The starting design was an antibody Fv modelled against an HNH endonuclease family protein from Enterobacteriaceae, possibly a single domain of it. Every structure and binding effect described here was inferred by computation, and none was observed in an experiment.

Target sequence: MPFDSVINQINQHADNSGFIAALDEDLYEPRPNQVNLIKAILLRLDMEQQDESVIKTYTGRITIEHILPQALVNEYWINRFQPQEHVYWLHKIGNLTLISGSKNSEAQHYDFIKKKSIYEKLNSKSSFDLTKDVCNSSEWGLAELKMRHEKNENAIEEALVGLTYLKSSTRNNVAVELSKS

Starting design: VH: DVQLQESGPSLVKPSQTLSLTCSVTGDSIRSPDVSWIRKFPGNRLEYMGYVNILGFADYNPSLKSRISITRDTSKNQYYLDLNSVTTEDTATYYCANLKRSYWGQGTLVTVSA VL: DIVLTQSPATLSVTPGNSVSLSCRASQSVGYFLHWYQQKSHESPRLLIKAVLLLMSGIPSRFSGSGSGTDFTLSINSVETEDFGMYFCQQSNESTDTFGGGTKLEIK

The predicted pose of the binder on its target:
């Protein structure tokens, strides 16, 4: 599924109330078309954080990363999330980011400090501003997750509403072609 | 709140195409995902497929050769087409948004000569 | 396809008593396991999402537990409105599947 095609579809369905409500639901699902949608949303968020003078090329394998891991086994996460909070927030846009490379099932269990070190290493090869922003936190608990969730929702809503006066018209800023809403 | 309602024929002949419509009404102008599920006479439920908020469909592989799920966003309607039906396709058909648990009332479709 | 096996097929209970309904998956589904209730002549209603998440408007006497392949829906102090069919559903892989159901009926 072409990335530009998915971005165009998102822009065509910018009914803010319905689309934003969908972002409050669990976003991550392992189905192929849902995975591509999630990547497109996260790439769109990453583009919103870029300097307008910088053209970023996305190459290689891009993987959706859960900051709060899917398996609640490390004491770091167990001490910070109740089981109900874990399953509620696990698949929300506030807990999802992008990394380069293949998933490492062992790394999914790491505490936030070790995950942050890995993210910083991967960003030296393929920079995701969305993930760099996660690395600015000293810890990751429910408060940090909720704050990021609201930040991500607001950023998407503003990008869709304000598309007609965004300055950049690069190829990786597909909203320019659809800003005539 | 959001309401879903299935409509279409209650009787279809074997080898024909079963066509159903899901109409979405209520406070939401656009539903994000609509799934189709059917319940066979033995209380067995089968997921048929869905169309996501971008209009891309995904289907149960057992049905993929003869199923189509589409939508018309201007009418807020979602469509199920099932080709080449047999008596084994007799079921109650539901449209639903599974994430928010909004379900239609269901419509019984009988496939009989 | 992932097969979900529900047991027992029928469970008779006197109101006020507690019950547990079992769902077993043929392979791990992680936390992508959901519980539905369907009363006679009604559409299915989602009770519990992702093993543990009680949906809005569902009484607190309902709870879920388990992980991987073995899951349980618990109802503390069953009320007369709870009688009906209960289904588990998995959404872990490409094709969702449902269990065969457990009928909860009055003893």
């Amino acid at each position: 599924m072409p990335f530009d095609s998915v971005i165009n579809q998102i822009n065509q369905h910018a009914d803010n109330s319905g689309f934003i409500a969908a972002l409050d639901e669990d976003l991550y699902e392992p189905r192929p078309n849902q995975v591509n949608l999630i990547k497109a949303i996260l790439l769109r968020l990453d583009m919103e954080q870029q300097d307008e003078s910088v053209i970023k090329t996305y190459t290689g394998r891009i993987t959706i990363e859960h900051i709060l891991p899917q398996a609640l086994v490390n004491e770091y996460w167990i001490n910070r999330f109740q089981p109900q909070e874990h399953v509620y927030w696990l698949h929300k846009i506030g807990n999802l980011t992008l990394i380069s490379g293949s998933k490492n099932s062992e790394a999914q269990h790491y505490d936030f400090i070790k995950k942050k070190s890995i993210y910083e290493k991967l960003n030296s090869k393929s920079s995701f501003d969305l993930t760099k922003d996660v690395c600015n936190s000293s810890e990751w608990g429910l408060a940090e997750l909720k704050m990021r969730h609201e930040k991500n929702e607001n950023a998407i809503e503003e990008a869709l509403v304000g598309l007609t006066y965004l300055k950049s018209s690069t190829r990786n800023n597909v909203a320019v072609e659809l800003s005539k809403s | 709140d959001v309401q879903l309602q299935e409509s279409g024929p209650s009787l279809v002949k074997p080898s024909q195409t079963l066509s159903l419509t899901c109409s979405v009404t209520g406070d939401s102008i656009r539903s994000p995902d609509v799934s189709w599920i059917r319940k066979f006479p033995g209380n067995r439920l089968e997921y048929m497929g869905y169309v996501n908020i971008l209009g891309f469909a995904d289907y149960n592989p057992s049905l993929k050769s003869r199923i189509s799920i589409t939508r018309d966003t201007s009418k807020n309607q979602y469509y199920l087409d099932l080709n080449s039906v047999t008596t084994e396709d007799t079921a109650t058909y539901y449209c639903a948004n599974l994430k928010r648990s909004y379900w239609g009332q269901g419509t019984l479709v009988t496939v009989s000569a | 396809d992932i097969v979900l096996t529900q047991s027992p097929a029928t469970l008779s209970v006197t109101p006020g008593n507690s019950v547990s309904l079992s769902c077993r998956a043929s392979q791990s589904v992680g936390y992508f396991l959901h519980w539905y209730q369907q009363k006679s002549h009604e559409s299915p209603r989602l009770l519990i999402k992702a093993v543990l998440l009680l949906m809005s408007g569902i009484p607190s006497r309902f709870s879920g537990s388990g992980s991987g392949t073995d899951f349980t829906l618990s109802i503390n102090s069953v009320e007369t409105e709870d009688f009906g069919m209960y289904f588990c559903q998995q959404s872990n892989e490409s094709t969702d599947t449902f269990g065969g159901g457990t009928k909860l009926e009055i003893k």

Heavy-chain residues carry the prefix H:, light-chain residues L:, and target residues none. Numbering is sequential along each chain and follows no antibody scheme.

CDR-H2 lay against the target's N-terminal helices, with H:Ile53 on Phe19, H:Leu54 on Gln9, Ile10 and Leu37, and H:Phe56 on Met1, Gln9 and Asn33. A charged target loop ran through the middle of the site. There, Glu25 paired with H:Arg100, Asp26 with L:Lys49, Glu29 with H:Lys99 and Arg31 with L:Asp96, while H:Asp33 sat near the like-charged Glu29. CDR-L1 and CDR-L2 covered the stretch from Pro83 to His91.

The first trial, H:K99R in CDR-H3, was predicted to diminish binding sharply. The lysine had formed a salt bridge with Glu29 and a hydrogen bond to the backbone of Asp26, and the variant could not be placed reliably on the target. Arginine keeps the positive charge, so those contacts did not explain the loss. The starting design remained the running best.

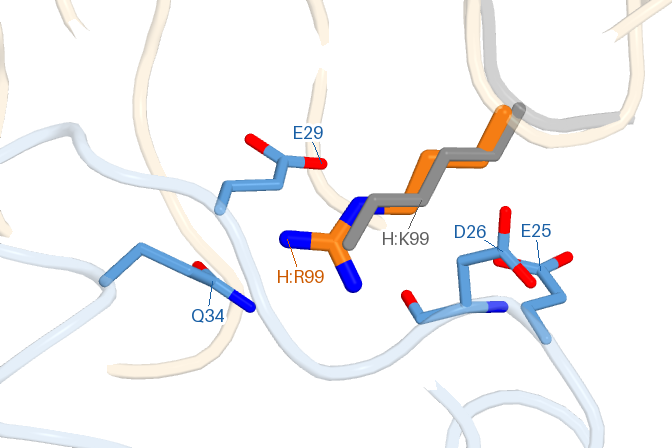
H:K99R laid onto the earlier pose near Glu25, Asp26 and Glu29, with the old side chain gray, the new one orange and target residues blue. Throughout, dashed lines are the polar contacts of just the one model drawn; the discussion ignores those that don't recur across predictions.

Trial 2 combined H:D58Y in CDR-H2 with H:N97S in CDR-H3, and predicted affinity was much lower. H:Asp58 had only grazed Arg31 and Asn33, and H:Asn97 had made no consistent target contact. Removing an acid near Arg31 or disturbing the base of CDR-H3 could have mattered, but no dependable pose emerged to show either. Both mutations were dropped.

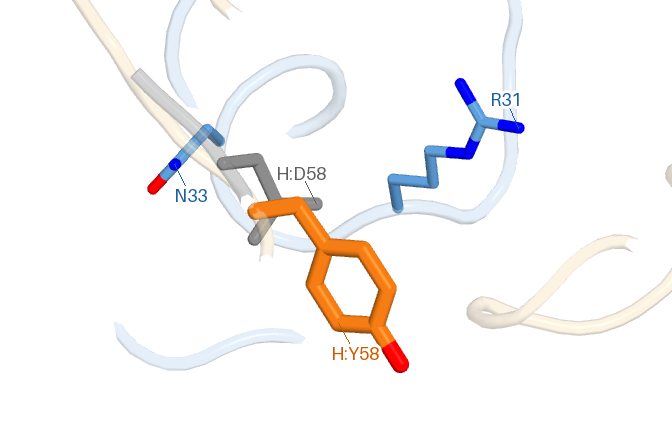
H:D58Y beside Arg31 and Asn33.

With H:Y50F in trial 3, predicted affinity was lower. This CDR-H2 mutation removed only a hydroxyl, and the phenylalanine ring rested against Arg31 as the tyrosine had. The contacts gave no reason for the decline, and tyrosine was kept.

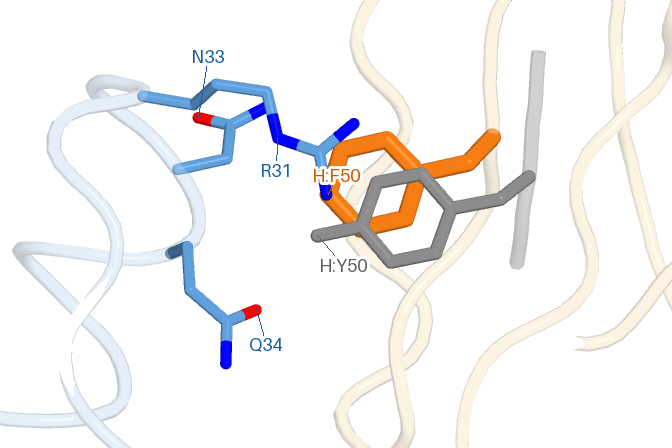
H:Y50F with Arg31, Asn33 and Gln34.

Trial 4 introduced H:Y50G, H:L54D, H:F56N and L:A50Y, which together were predicted to diminish binding greatly. No trustworthy complex was obtained. The heavy-chain mutations removed the ring against Arg31 and put polar groups where hydrophobic ones had covered Met1, Ile10 and Leu37, while L:Ala50 had only brushed Val87. Stripping so much nonpolar surface from CDR-H2 was a plausible cause, and the set was discarded.

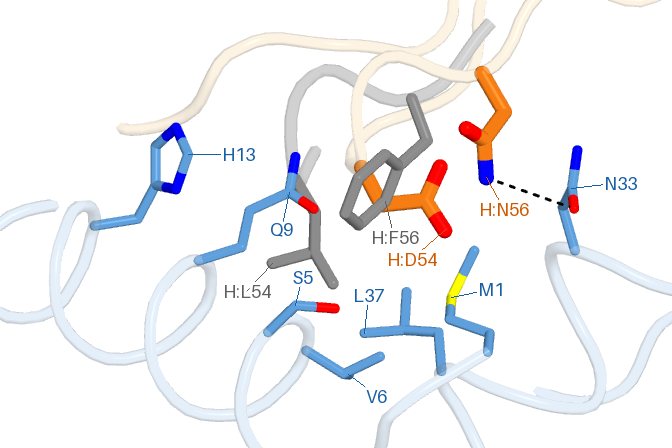
H:L54D and H:F56N near Met1, Val6, Gln9, Asn33 and Leu37.

In trial 5, H:I29R, H:R30D, H:P32V and H:I53L left predicted affinity about the same. The three original CDR-H1 residues had been marginal to the interface. H:Arg29 now formed a backbone hydrogen bond with Ser17, H:Asp30 skimmed Asn16 and Ala21, and H:Val32 had no lasting contact. H:Leu53 covered Phe19 as isoleucine had, and H:Asp33 was no longer close to Glu29. These shifts brought no net gain, so the starting design stood.

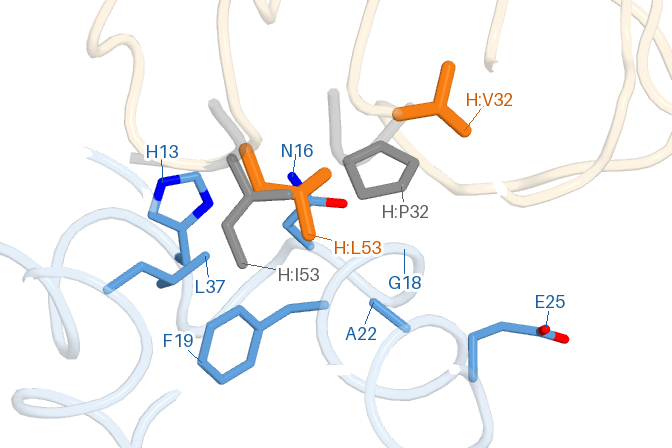
H:I53L and H:P32V with Phe19, Ala22, Glu25 and Leu37.

Trial 6 tested H:P32L alone, and it was predicted to boost binding. The proline had just reached Ala22, and the leucine made no consistent contact with the target, so direct contacts did not account for the gain. An indirect effect on the shape of CDR-H1 was possible. This variant became the running best.

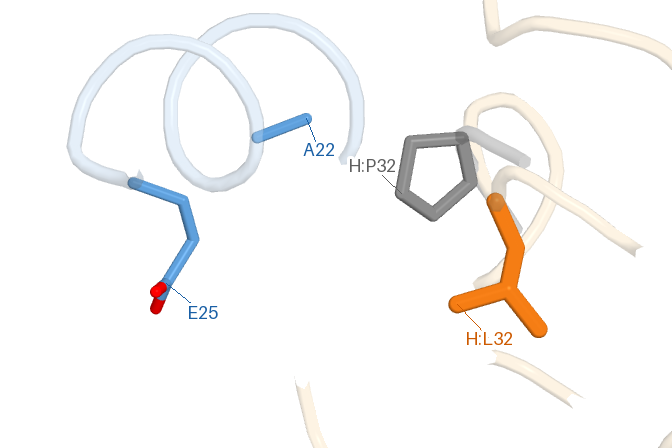
H:P32L near Ala22 and Glu25.

Predicted affinity was essentially unchanged by H:Y50V, L:F32L, L:L52A and L:S94A in trial 7. H:Val50 still lay against Arg31, which gained contacts with L:Ala94, H:Tyr47 and H:Asp58, and H:Asp58 also hydrogen-bonded to the backbone of Asn33. Meanwhile L:Leu32 lost the phenylalanine's contact with Pro30 and only grazed His91, L:Ala52 gave up Pro83 and Val87, and L:Leu53 left Tyr88. Gains around Arg31 may have offset the thinner light-chain coverage. Nothing was carried forward.

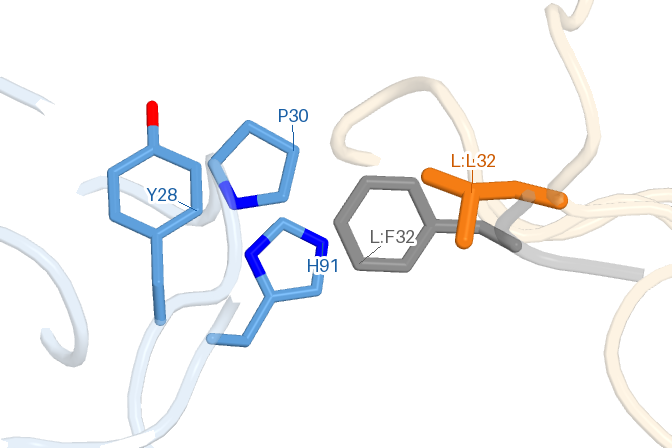
L:F32L with Tyr28, Pro30 and His91.

Trial 8 paired H:F56L with L:A50P and was predicted to diminish binding. H:Leu56 kept Met1 but traded Val6 and Gln9 for Asn33. In CDR-L2, the proline sat more closely against Val87 than alanine had, while L:Leu52 lost Pro83. The proline may have constrained that loop unfavorably, though the two mutations were not separated, and neither was kept.

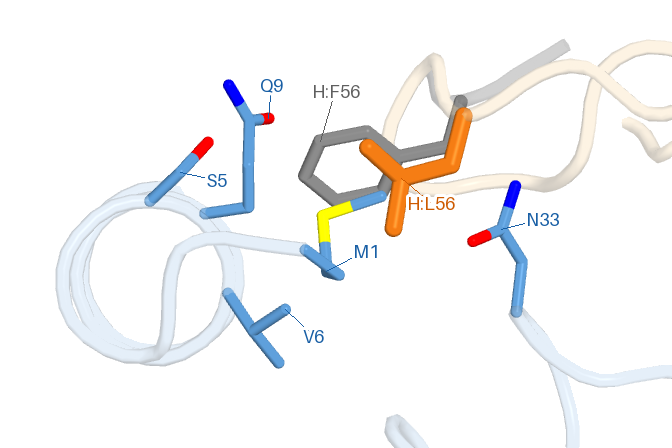
H:F56L among Met1, Val6, Gln9 and Asn33.

For H:R30I, H:I53L, L:A50Y and L:S94Y in trial 9, predicted affinity was lower. H:Ile30 settled against Gly18, H:Leu53 stayed on Phe19, and L:Tyr94 leaned on Arg31. L:Tyr50 hydrogen-bonded to Asp26 and reached Val87 and His91. The interface looked richer, so the contacts left the result unexplained. The running best was retained.

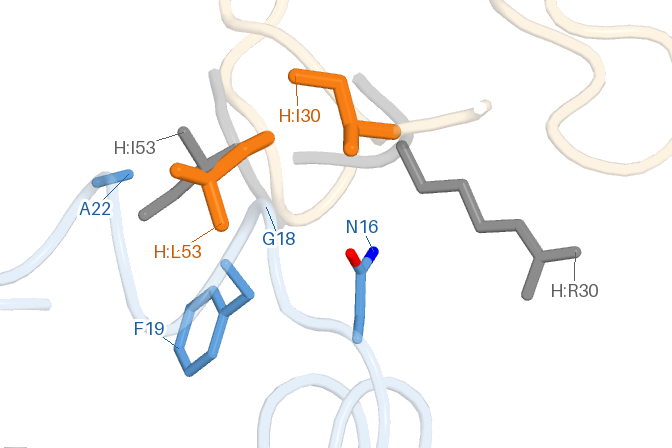
H:I53L and H:R30I with Asn16, Gly18, Phe19 and Ala22.

Trial 10 made H:S28N, H:L54S, L:F32H and L:E93D, and predicted affinity was far lower. The variant had no credible pose. H:Ser28 and L:Glu93 had been peripheral, whereas H:Leu54 had nestled among Gln9, Ile10, Phe19 and Leu37, and L:Phe32 had covered Pro30 and His91. As in trial 4, a small polar residue at H:54 accompanied a large predicted loss. This suggested a need for hydrophobic bulk there, although neither trial isolated it. All four mutations were set aside.

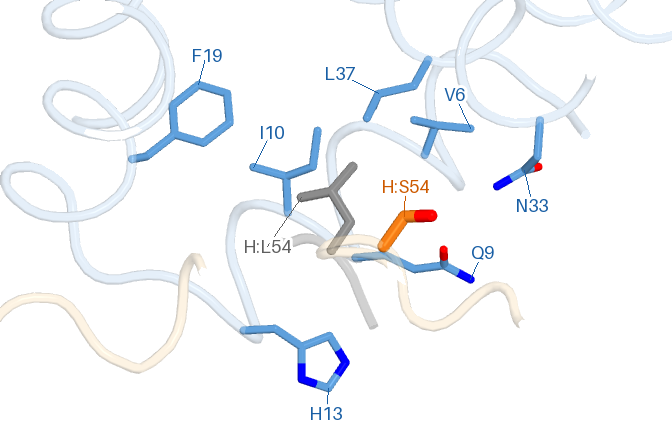
H:L54S with Gln9, Ile10, Phe19 and Leu37.

The mutations of trial 11, H:Y50L, H:F56Q, H:R100Y and L:D96E, were predicted to make little difference to binding. H:Leu50 stayed against Arg31, and L:Glu96 preserved the salt bridge to it. H:Gln56 lay on Met1 and Asn33, and H:Tyr100 replaced the salt bridge to Glu25 with plain side-chain contact. Nearby, L:Ser94 gained Arg31 and H:Leu54 lost Ile10. In this combination, neither the rings at H:50 and H:56 nor the charge at H:100 appeared essential. The running best did not change.

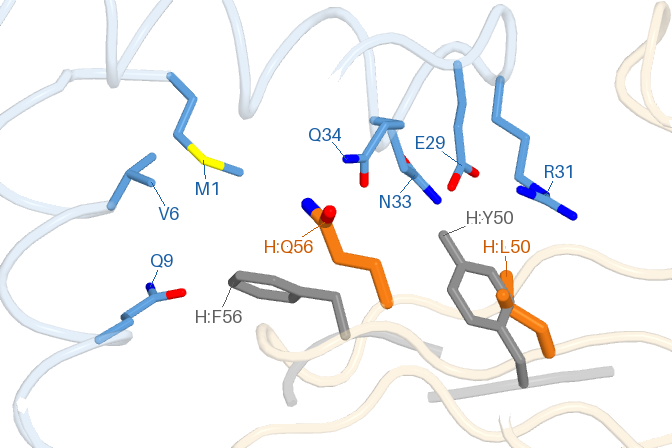
H:F56Q and H:Y50L near Met1, Gln9, Arg31 and Asn33.

In trial 12, H:A57S with L:F32K was predicted to diminish binding. H:Ser57 made a backbone hydrogen bond with Asn33, which the alanine had only skimmed in the running best. L:Lys32 kept His91 but lost Pro30. A flexible, charged chain may have suited that surface less well than a hydrophobic one, and the pair was not adopted.

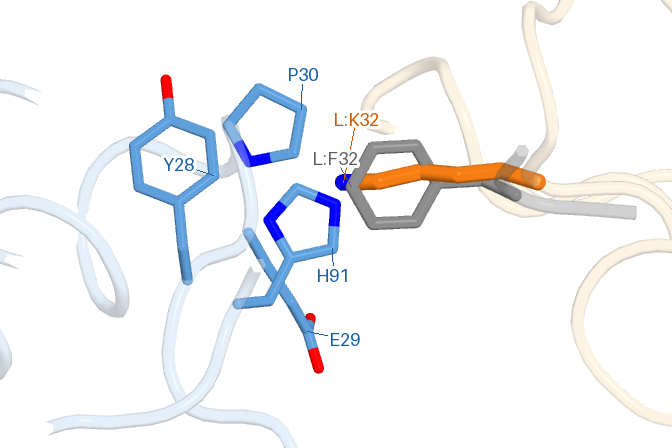
L:F32K with Tyr28, Pro30 and His91.

Trial 13 brought together H:R30F, H:L54I, H:F56L and H:K99R, and predicted affinity was higher. H:Phe30 made no regular target contact. H:Ile54 held Gln9 and Leu37 while losing Ile10 and Phe19, and H:Leu56 lay on Met1 and Asn33. H:Arg99 reproduced the lysine's bonds to Glu29 and the Asp26 backbone. Elsewhere, H:Asp58 closed on Asn33 and hydrogen-bonded to its backbone, and H:Asp33 was no longer near Glu29.

Those last shifts may have helped, but each had appeared before without a gain, and no single mutation could be credited. H:K99R had fared badly alone and H:F56L had been part of a losing pair, so their effects seemed to depend on context. All four entered the running best.

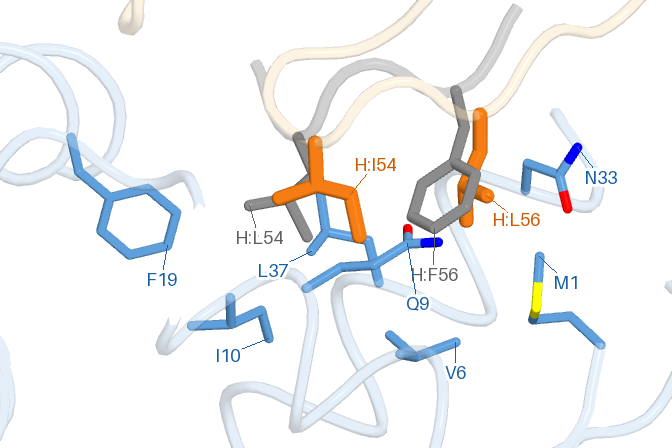
H:L54I and H:F56L with Met1, Gln9, Asn33 and Leu37.

L:N92G and L:S94D, both in CDR-L3, were predicted to boost binding in trial 14. The glycine grazed Pro30 and the aspartate rested against Pro32, much as their predecessors had, so the contacts did not explain the gain. Added negative charge near Arg31 or a more flexible loop might have contributed, though no new salt bridge appeared. Both were carried forward.

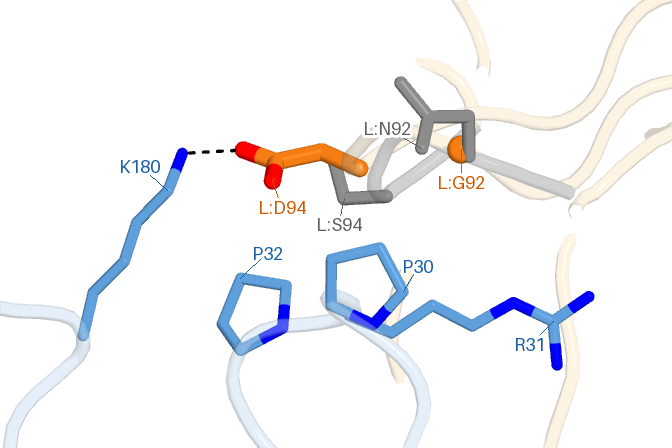
L:S94D and L:N92G near Pro30, Arg31 and Pro32.

Trial 15 applied H:L56I, H:R100L, L:K49E and L:L53F, and predicted affinity was much lower. The complex could not be modelled with confidence. H:Leu56 had lain against Met1 and Asn33, and L:Leu53 against Val87 and Tyr88. H:Arg100 had paired with Glu25, and the framework residue L:Lys49 had sat at the edge of Asp26. Losing the arginine had been tolerated in trial 11, but also placing an acid beside this acidic loop may have caused repulsion. The set was rejected.

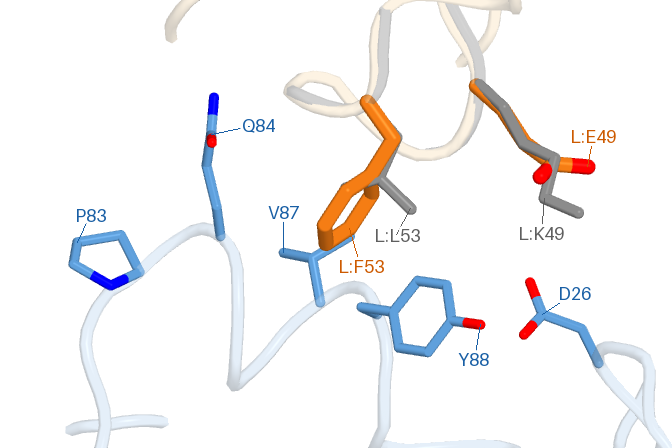
L:L53F and L:K49E laid onto the earlier pose near Asp26, Val87 and Tyr88.

On its own in trial 16, H:A57S left predicted affinity roughly level. Alanine and serine made the same backbone hydrogen bond with Asn33, an interaction that needs no particular side chain. H:Ile53 picked up Ala22 and H:Ile54 regained Phe19, without evident benefit, and alanine was kept. This result pointed to L:F32K as the likelier cause of the loss in trial 12, although the background differed.

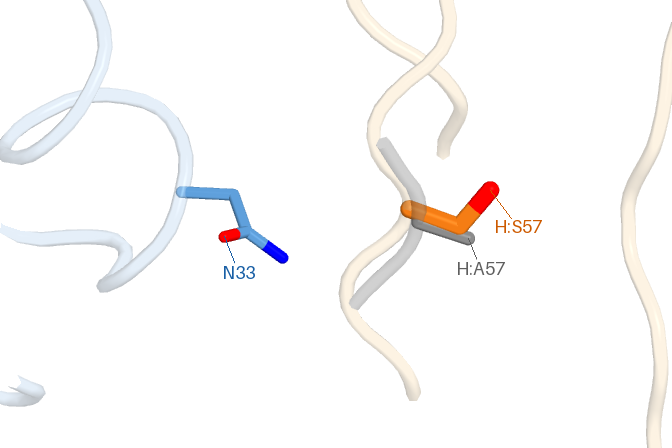
H:A57S beside Asn33.

The best design overall came from trial 14 and carried H:R30F, H:P32L, H:L54I, H:F56L, H:K99R, L:N92G and L:S94D. Its predicted affinity was far higher than that of the starting design, and its interface was modelled with moderate confidence.

Final design: VH: DVQLQESGPSLVKPSQTLSLTCSVTGDSIFSLDVSWIRKFPGNRLEYMGYVNIIGLADYNPSLKSRISITRDTSKNQYYLDLNSVTTEDTATYYCANLRRSYWGQGTLVTVSA VL: DIVLTQSPATLSVTPGNSVSLSCRASQSVGYFLHWYQQKSHESPRLLIKAVLLLMSGIPSRFSGSGSGTDFTLSINSVETEDFGMYFCQQSGEDTDTFGGGTKLEIK

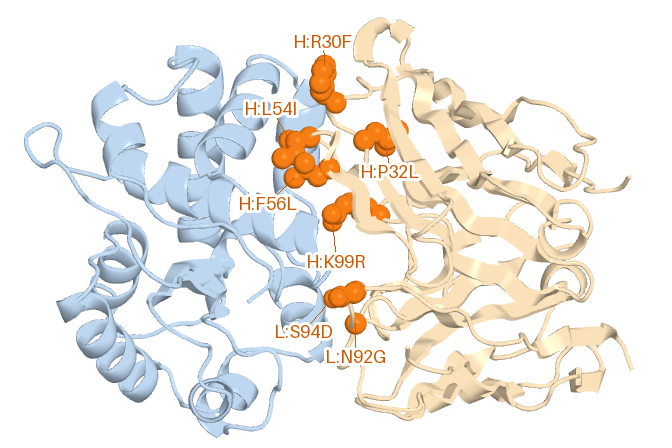
The whole final complex, with the target pale blue, the binder pale orange and side chains that differ from the start as orange spheres.

For this target, the predictions favor hydrophobic coverage on both sides of a charge-matched center. On the heavy-chain side, that means aliphatic residues at H:53 and H:54 against Val6, Phe19 and Leu37, with more latitude at H:56 beside Met1. H:Asn52, H:Ala57 and H:Asp58 supply hydrogen bonds around Asn33. On the light-chain side, L:Tyr31, L:Phe32, L:Leu52 and L:Leu53 cover Pro30 and the stretch from Pro83 to His91.

In the center, the favored arrangement has a basic residue at H:99 for Glu29, arginine or possibly tyrosine at H:100 for Glu25, and an acid at L:96 for Arg31, which also rests against H:Tyr47 and H:Tyr50. Leucine at H:32 and the pairing of L:Gly92 with L:Asp94 were predicted to help without adding contacts of their own.

The predictions argue against small polar residues at H:54, lysine or histidine at L:32, and an acid at L:49 beside Asp26, though each was tried only in combination. They also disfavored phenylalanine at H:50, and favored arginine at H:99 only alongside other mutations. Neither a conservative substitution nor an added contact was a reliable guide to predicted affinity.